The surface of bacterial PreQ(1) synthase covered by this 63-residue minibinder is mostly loop, including the target's N-terminal segment, with short stretches of helix and strand alongside.

Target sequence: MAKWSETNMLKSIKNPTNEAYEIKLHAPEITFIGASEQPDFATANILFYPNDKVVELKSLKQYFYQFRETHISYERIINTVYDDLMETYSPKRIRIVMKFNVRGGITSELTIDSDWGVRGGKEEFKDWL

Starting binder: GRRRRRRRRYVIEIQYKPGDRWLPAAPSRGYYYYAEAKRDAPAIAAELREEYGQPVRPRVRRV

Predicted structure:
């Protein structure tokens, strides 16, 4: 598989506790070169259940900046981000939602979850509707 | 004074049709060595061909 990112840009901080908690991260603007071959934009919301490592936020910002000069699809960027966060942080669970700008009157929202069943599975989908 | 840090000089670009703009591909920061970029460029192009169902040409450009 080709490498679509530099994963080693991501840095970690030691998780200070063994207690379970949820980290919610909002990335308000991720810029890349989309299918129209013009700059395209997304927001990302990341729900993160840490194991022994937590995200160092400055490095996450720099990590997202790498995509500014990368031609990459919606489907590939979210999967790339998911794989890199999983590799770096090994979280107990992660959920990523990326919302992409309107294109041709259509707004796209893509979601990846490391375990769809943990937060209610099919019940979670019912509530969304 | 000090010796400048070596820069990454080689980037992968892709083109869909002859005459089209060359688009920057991953990784956007590039490579220190031509051989590394040349090694990786075919895989980037192949994944784009499969994804979009059309020809894709890769190149390595020195920056």
């Amino acid at each position: 598989m080709a490498k679509w990112s530099e994963t080693n840009m991501l840095k970690s901080i030691k998780n200070p506790t063994n207690e379970a908690y949820e980290i919610k991260l909002h990335a308000p603007e991720i810029t890349f070169i989309g299918a129209s071959e013009q700059p395209d934009f997304a927001t990302a919301n990341i729900l993160f259940y840490p194991n022994d490592k937590v995200v160092e936020l400055k490095s996450l910002k720099q990590y997202f900046y790498q995509f500014r000069e990368t031609h990459i699809s919606y489907e590939r960027i979210i999967n790339t981000v998911y794989d890199d966060l999983m590799e770096t942080y090994s979280p107990k669970r992660i959920r990523i939602v990326m919302k992409f700008n309107v294109r041709g009157g259509i707004t796209s929202e893509l979601t990846i979850d490391s375990d769809w069943g943990v937060r209610g599975g099919k019940e979670e989908f019912k509530d969304w509707l | 004074g000090r010796r400048r840090r070596r820069r990454r000089r080689y980037v992968i670009e892709i083109q869909y049709k002859p005459g089209d703009r060359w688009l920057p591909a991953a990784p956007s920061r590039g490579y220190y060595y031509y051989a590394e970029a040349k090694r990786d460029a075919p895989a980037i192009a192949a994944e784009l061909r499969e994804e979009y169902g059309q020809p894709v040409r890769p190149r390595v450009r020195r920056v």

At the outset, a long binder loop runs past target Glu6, Glu37, Glu69 and His71, while the binder's helix meets target Ala2, Trp4, Ser73 and Arg76. All structures and binding effects described here, however plausible, are predicted rather than measured. Each round alters the working design, the best binder so far, and is judged against it.

Round 1 makes p.Ala43Phe in the helix, where alanine rests against target Ala2. Predicted affinity falls sharply, and the model finds no reliable binding mode. The ring may be too bulky to fit beside the target's N-terminus.

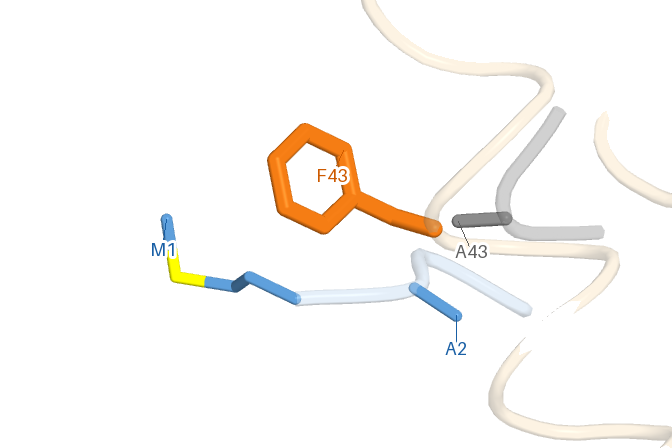
The p.Ala43Phe change near target Met1 and Ala2, with the old side chain gray, the new one orange and target residues blue. Dashes in these pictures mark polar contacts in a single prediction; a bond that most other predictions lack is treated as absent in the text.

Round 2 tries p.Ala25Glu at a loop residue that grazes target Glu69 and Thr70. The variant underperforms badly in silico and cannot be placed with confidence. Repulsion from target Glu69 is a plausible cause.

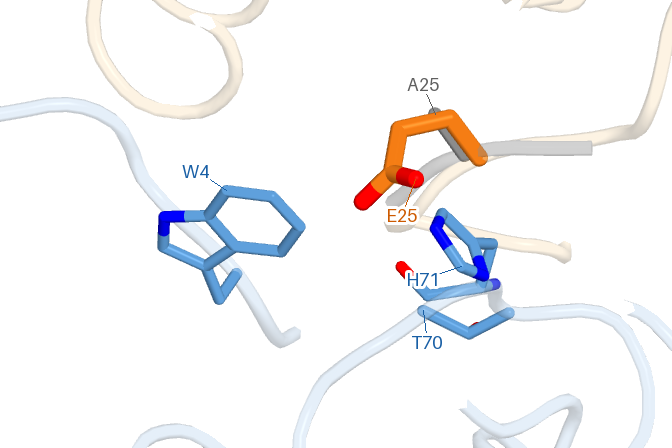
The p.Ala25Glu variant, overlaid on the earlier pose, with target Trp4, Thr70 and His71.

Round 3 pairs p.Ile44Val and p.Tyr52Gln in the helix. The isoleucine packs against target Ala2 and Trp4; the tyrosine brushes target Ala35, His71 and Ser73. The pair is predicted to destabilize the complex severely. No dependable structure emerges to show which change matters.

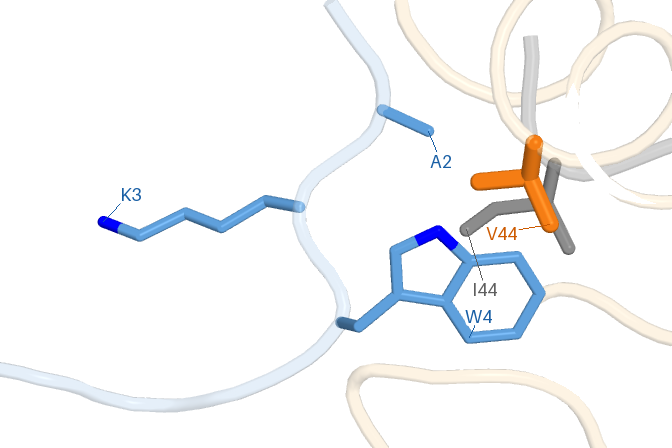
The p.Ile44Val change beside target Ala2, Lys3 and Trp4.

Round 4 combines p.Gln15Glu, p.Tyr16Phe, p.Ala26Pro and p.Pro27Tyr. Binder Gln15 has no lasting contact, Tyr16 hydrogen-bonds to target His71, and the alanine and proline lie against target Trp4 and Glu6, respectively. By the model, this variant is far less likely to bind, and its placement is uncertain. Losing the tyrosine hydroxyl or moving the rigid proline could each contribute.

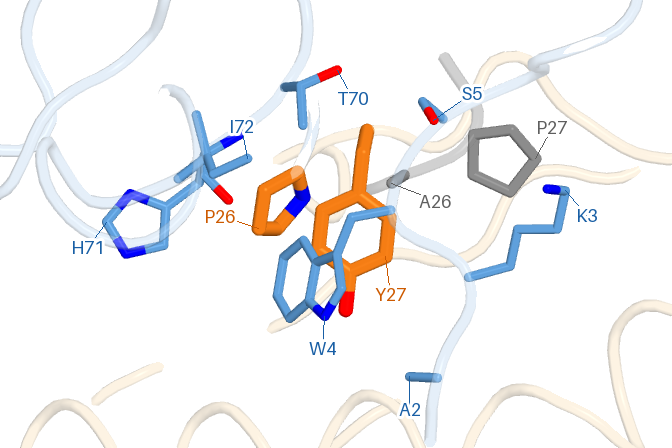
The p.Ala26Pro and p.Pro27Tyr changes, overlaid on the earlier pose, near target Trp4, Ser5, Thr70 and His71.

Round 5 makes p.Ala26Gly alone, removing the methyl group that touches target Trp4. Predicted affinity rises, and this becomes the working design. The glycine backbone hydrogen-bonds to target Thr70, and binder Ala25 and Pro27 now pack against Trp4, although binder Arg29 loses its salt bridge to target Glu6. Glycine's flexibility probably lets the loop settle differently.

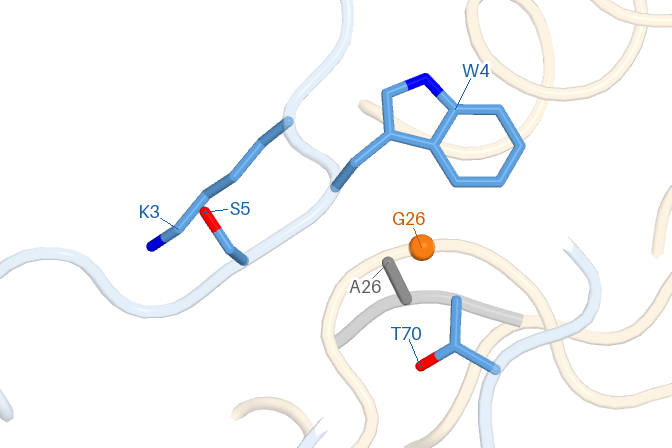
The p.Ala26Gly change among target Lys3, Trp4, Ser5 and Thr70.

Round 6 brings p.Leu23Phe and p.Glu51Lys. The leucine sits against target Glu37 and His71; the glutamate hydrogen-bonds to target Ser73 and forms a salt bridge with Arg76. Predicted affinity is much lower, with no credible docked arrangement. Lysine would face a like charge in Arg76, though the larger ring may also interfere.

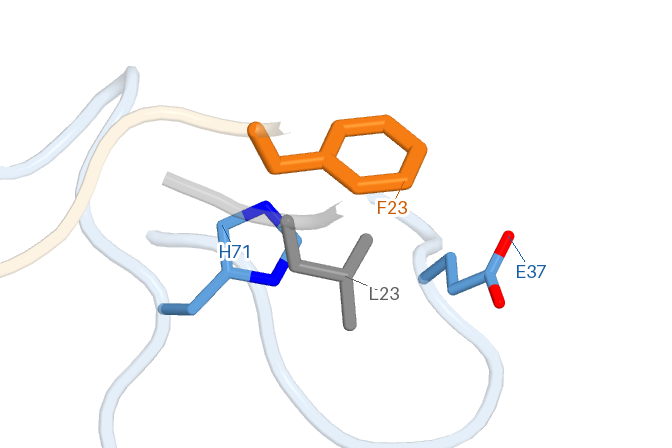
The p.Leu23Phe change beside target Glu37 and His71.

Round 7 introduces p.Arg21Tyr, p.Leu23Arg, p.Ala43Glu and p.Glu51Tyr. The old residues respectively skim target Glu37, pack on Glu37 and His71, touch Ala2, and bond with Ser73 and Arg76. The set underperforms in silico. Binder Arg23 gains a salt bridge to target Glu37, and Glu43 a hydrogen bond to the target's Ala2 backbone, but Tyr51 merely leans on target Ser73. The lost Arg76 bridge and a lost backbone bond between binder Pro24 and target His71 may outweigh those gains.

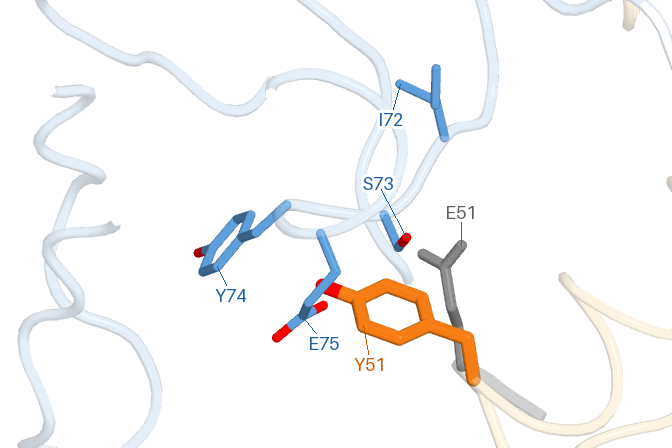
The p.Glu51Tyr change near target Ser73, Tyr74 and Glu75, with the old binder overlaid on the new pose.

Round 8 tests p.Arg21Ile, p.Leu23Tyr and p.Glu47Val. The first two sites lie by target Glu37, while the glutamate bonds with target Trp4, Arg76 and the Ala2 backbone. Predicted affinity falls steeply, and the model settles on no clear complex. Valine's side chain can make none of those polar bonds, which may be part of the reason.

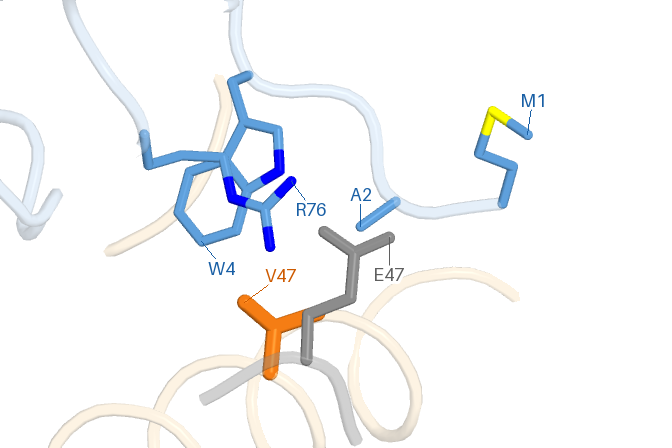
The p.Glu47Val change amid target Met1, Ala2, Trp4 and Arg76.

Round 9 applies p.Arg8Ile, p.Gly26Tyr, p.Tyr31Lys and p.Ala43Val, at residues that respectively pair with target Glu6, bond to Thr70, brush Lys3 and touch Ala2. The variant is much less likely to bind, by the model, and its position is unresolved. A forfeited salt bridge and added bulk in the loop are both possible causes.

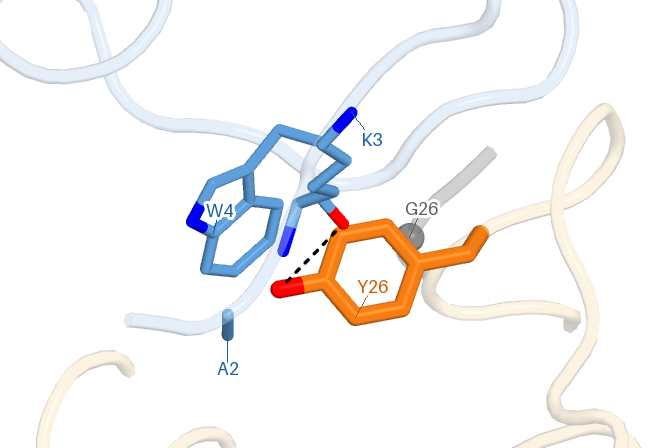
The p.Gly26Tyr change near target Ala2, Lys3 and Trp4.

Round 10 joins p.Tyr16Ser, p.Pro24Arg and p.Glu47Gln. The tyrosine contacts target His71, the proline packs on target Ile33 and Glu69, and the glutamate links target Ala2, Trp4 and Arg76. Predicted affinity is lower. Binder Ser16 bonds to target Glu37 instead of His71, and Arg24 keeps only the backbone bond to His71. Neutral Gln47 retains the bond to target Trp4 but loses Ala2 and the Arg76 salt bridge, suggesting that charge matters here.

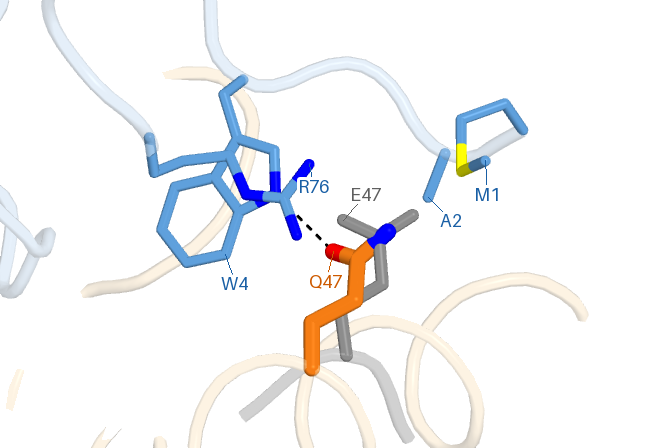
The p.Glu47Gln change with target Met1, Ala2, Trp4 and Arg76.

Round 11 makes p.Arg8Lys, p.Leu23Asn, p.Ala25Val and p.Tyr52His. The original residues respectively pair with target Glu6, pack on Glu37 and His71, rest on Trp4, and graze the His71 region. The combination underperforms heavily in silico, yielding no trustworthy structure. Polar asparagine may replace leucine's packing poorly, but its effect is not isolated.

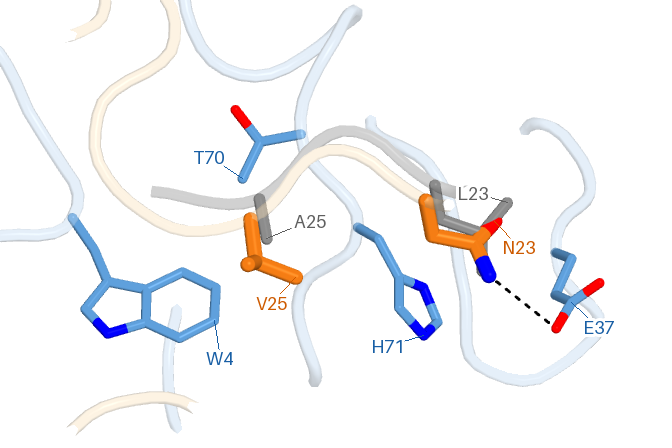
The p.Ala25Val and p.Leu23Asn changes near target Trp4, Glu37, Thr70 and His71.

Round 12 couples p.Arg21Glu, at the fringe of target Glu37, with p.Glu51Lys, at the partner of target Ser73 and Arg76. These are predicted to destabilize the complex greatly, leaving its geometry in doubt. Both reversals would put like charges near each other.

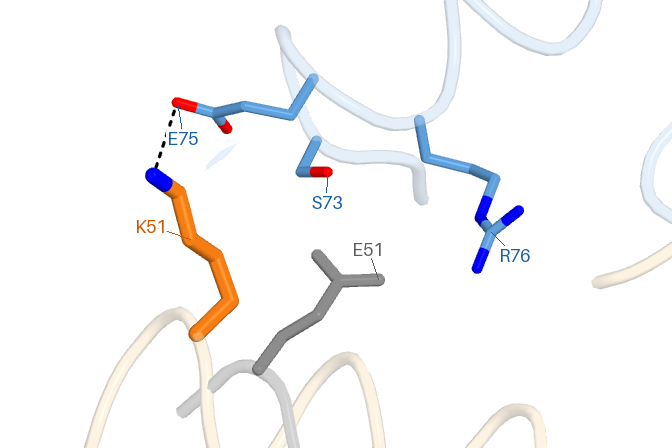
The p.Glu51Lys change by target Ser73, Glu75 and Arg76.

In round 13, p.Leu23Tyr replaces the residue against target Glu37 and His71, and p.Ile44Met the one against target Ala2 and Trp4. Predicted affinity falls a long way, and no convincing fit is found. Either longer side chain might crowd its site.

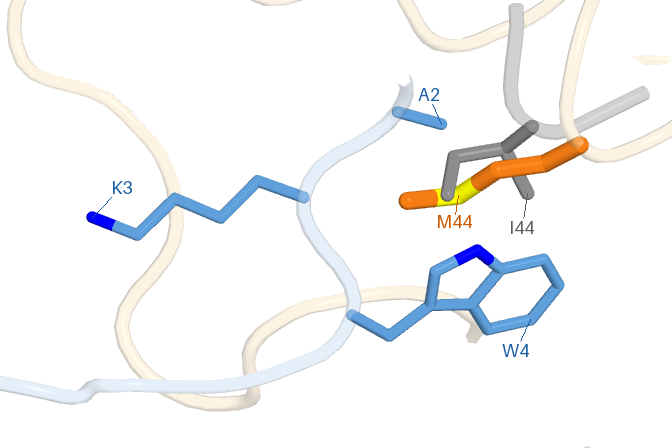
The p.Ile44Met change next to target Ala2, Lys3 and Trp4.

Round 14 comprises p.Arg21His, p.Gly26Asn, p.Ser28Leu and p.Asp40Trp. The arginine and aspartate skim target Glu37 and Lys3, respectively; the glycine bonds to target Thr70, and the serine to the target's Gln66 backbone. By the model, binding becomes less likely. Binder Asn26 adds a backbone bond to target Glu69, Leu28 packs on target Glu6, Met9 and Gln66, and Trp40 covers target Ala2 and Lys3. This apparently fails to offset losses that include the serine's hydrogen bond and binder Arg8's salt bridge to target Glu6.

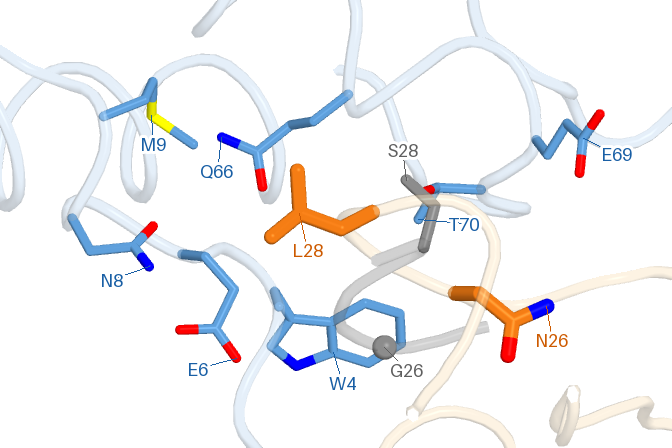
The p.Ser28Leu and p.Gly26Asn changes near target Glu6, Met9, Gln66, Glu69 and Thr70.

Round 15 alters the loop with p.Pro24Arg, p.Ala25Val, p.Pro27Leu and p.Arg29Trp. In that order, the old residues touch target Ile33, Glu69 and His71; Trp4; Lys3 through Ser5; and Glu6 and Met9. The variant outperforms the working design in silico and replaces it. Binder Arg24 forms a salt bridge with target Glu69, Val25 spans target Trp4 and His71, and Trp29 packs on target Met9 and Gln66. Binder Leu27 gains a backbone bond to target Lys3, perhaps using the amide hydrogen that proline lacks. The bond to target Thr70 passes from binder Gly26 to Ser28. Since Arg24 and Val25 both appeared in losing variants, their value may depend on the accompanying changes.

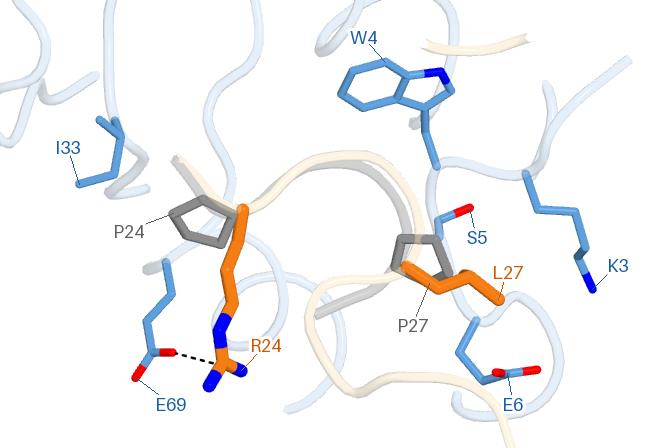
The p.Pro27Leu and p.Pro24Arg changes with target Lys3, Trp4, Ser5, Glu6, Ile33 and Glu69.

Round 16 tries p.Tyr16Arg, p.Tyr31Ala, p.Asp40Thr and p.Glu51Arg, at residues that respectively meet target His71, brush Lys3, touch Ala2, and bond with Ser73 and Arg76. Predicted affinity is far lower. Binder Arg16 and Arg51 form salt bridges with target Glu37 and Glu75, respectively, but the links to Ser73 and Arg76 vanish. Binder Arg24 and Leu27 also lose their bonds to target Glu69 and Lys3, so the new ion pairs seem to come at the cost of the loop's fit.

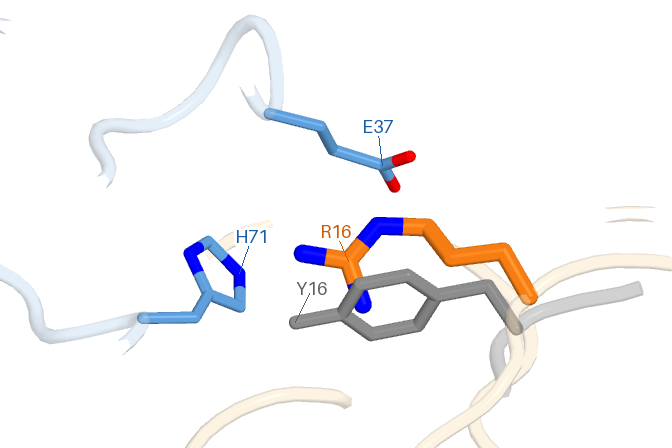
The p.Tyr16Arg change beside target Glu37 and His71.

Round 17 makes p.Lys38Leu, p.Arg39Ala and p.Ile44Ala in the helix. Only the isoleucine has steady contacts, with target Ala2 and Trp4. The trio is predicted to stabilize the complex and is carried forward. Binder Ala44 hardly reaches the target, but Asp40 and Glu47 gain hydrogen bonds to the target backbone at Lys3 and Ala2, respectively, and Ala43 packs on Ala2. The smaller residue may let the helix sit closer, though removing two positive charges could also help.

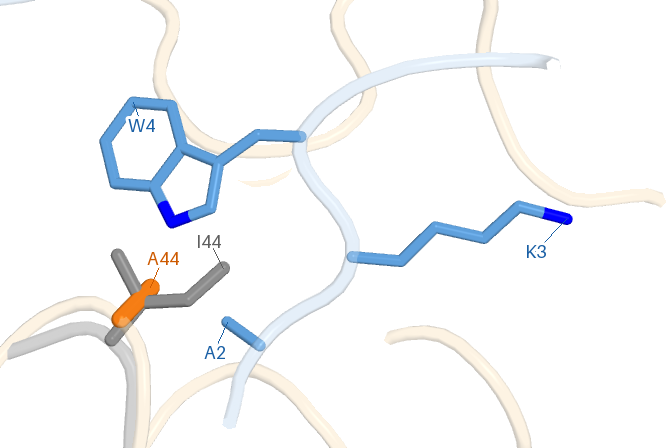
The p.Ile44Ala change near target Ala2, Lys3 and Trp4.

Round 18 pairs p.Glu47Asp, at the residue engaging target Met1, Ala2, Trp4 and Arg76, with p.Gln54Arg, at a loop site without lasting contact. Predicted affinity rises, and both changes enter the working design. The shorter aspartate keeps the hydrogen bonds and salt bridge, while binder Arg54 makes no steady contact. Binder Asp20 no longer lies close to the like-charged target Glu37, but the contacts otherwise do little to explain the gain.

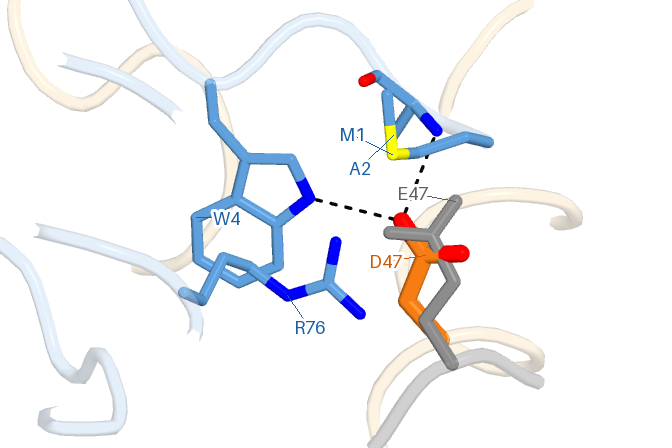
The p.Glu47Asp change among target Met1, Ala2, Trp4 and Arg76.

Round 19 introduces p.Arg21Lys, p.Leu23Val, p.Arg24Glu and p.Leu27Glu. The old residues respectively bond to the target's Glu37 backbone, pack on Glu37 and His71, pair with Glu69, and lie along Lys3, Ser5 and Glu6. The variant underperforms by a wide margin in silico, with no well-defined complex. The new glutamates would face target Glu69 and Glu6, making repulsion a likely contributor.

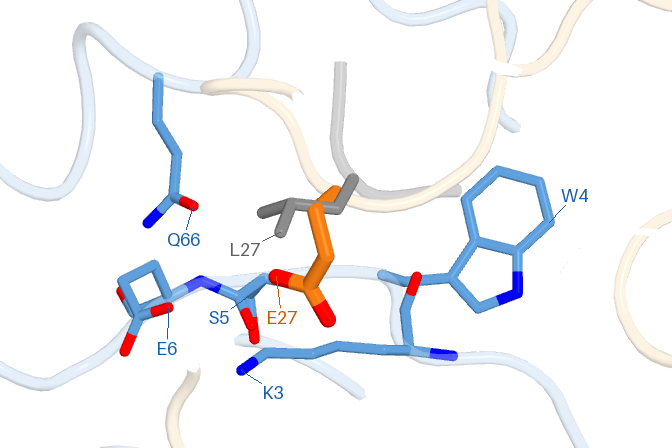
The p.Leu27Glu change, overlaid on the earlier pose, near target Lys3, Ser5, Glu6 and Gln66.

The best design overall is that of round 18, which also carries the changes of rounds 5, 15 and 17. Its interface is modelled with confidence, and its predicted affinity is far higher than the starting binder's.

Final binder: GRRRRRRRRYVIEIQYKPGDRWLRVGLSWGYYYYAEALADAPAAAADLREEYGRPVRPRVRRV

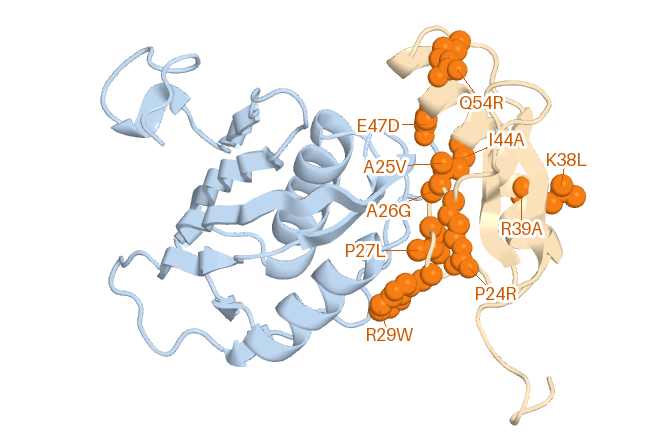
The final complex, with the target pale blue, the binder pale orange and side chains that differ from the start as orange spheres.

Against this target, the predictions favor acidic residues at binder positions 47 and 51, both pairing with target Arg76 while bonding to Trp4 and Ser73, respectively. Nearby, they favor alanine at binder positions 43 and 44 and aspartate at 40, along the target's N-terminal segment.

In the binder loop, they favor glycine at 26, arginines at 8 and 24 facing target Glu6 and Glu69, and backbone bonds from positions 24 and 27 to target His71 and Lys3. Binder Tyr16, Leu23 and Val25 surround target His71, Ser28 bonds to target Gln66 and Thr70, and Trp29 covers target Met9.

The predictions disfavor an aromatic ring at binder position 43, acids at 24, 25 or 27, loss of charge at 47, and any tested replacement of Tyr16, Leu23 or Glu51. Most of these preferences come from grouped changes; only the gain from glycine at 26 and the penalties for phenylalanine at 43 and glutamate at 25 are seen in isolation.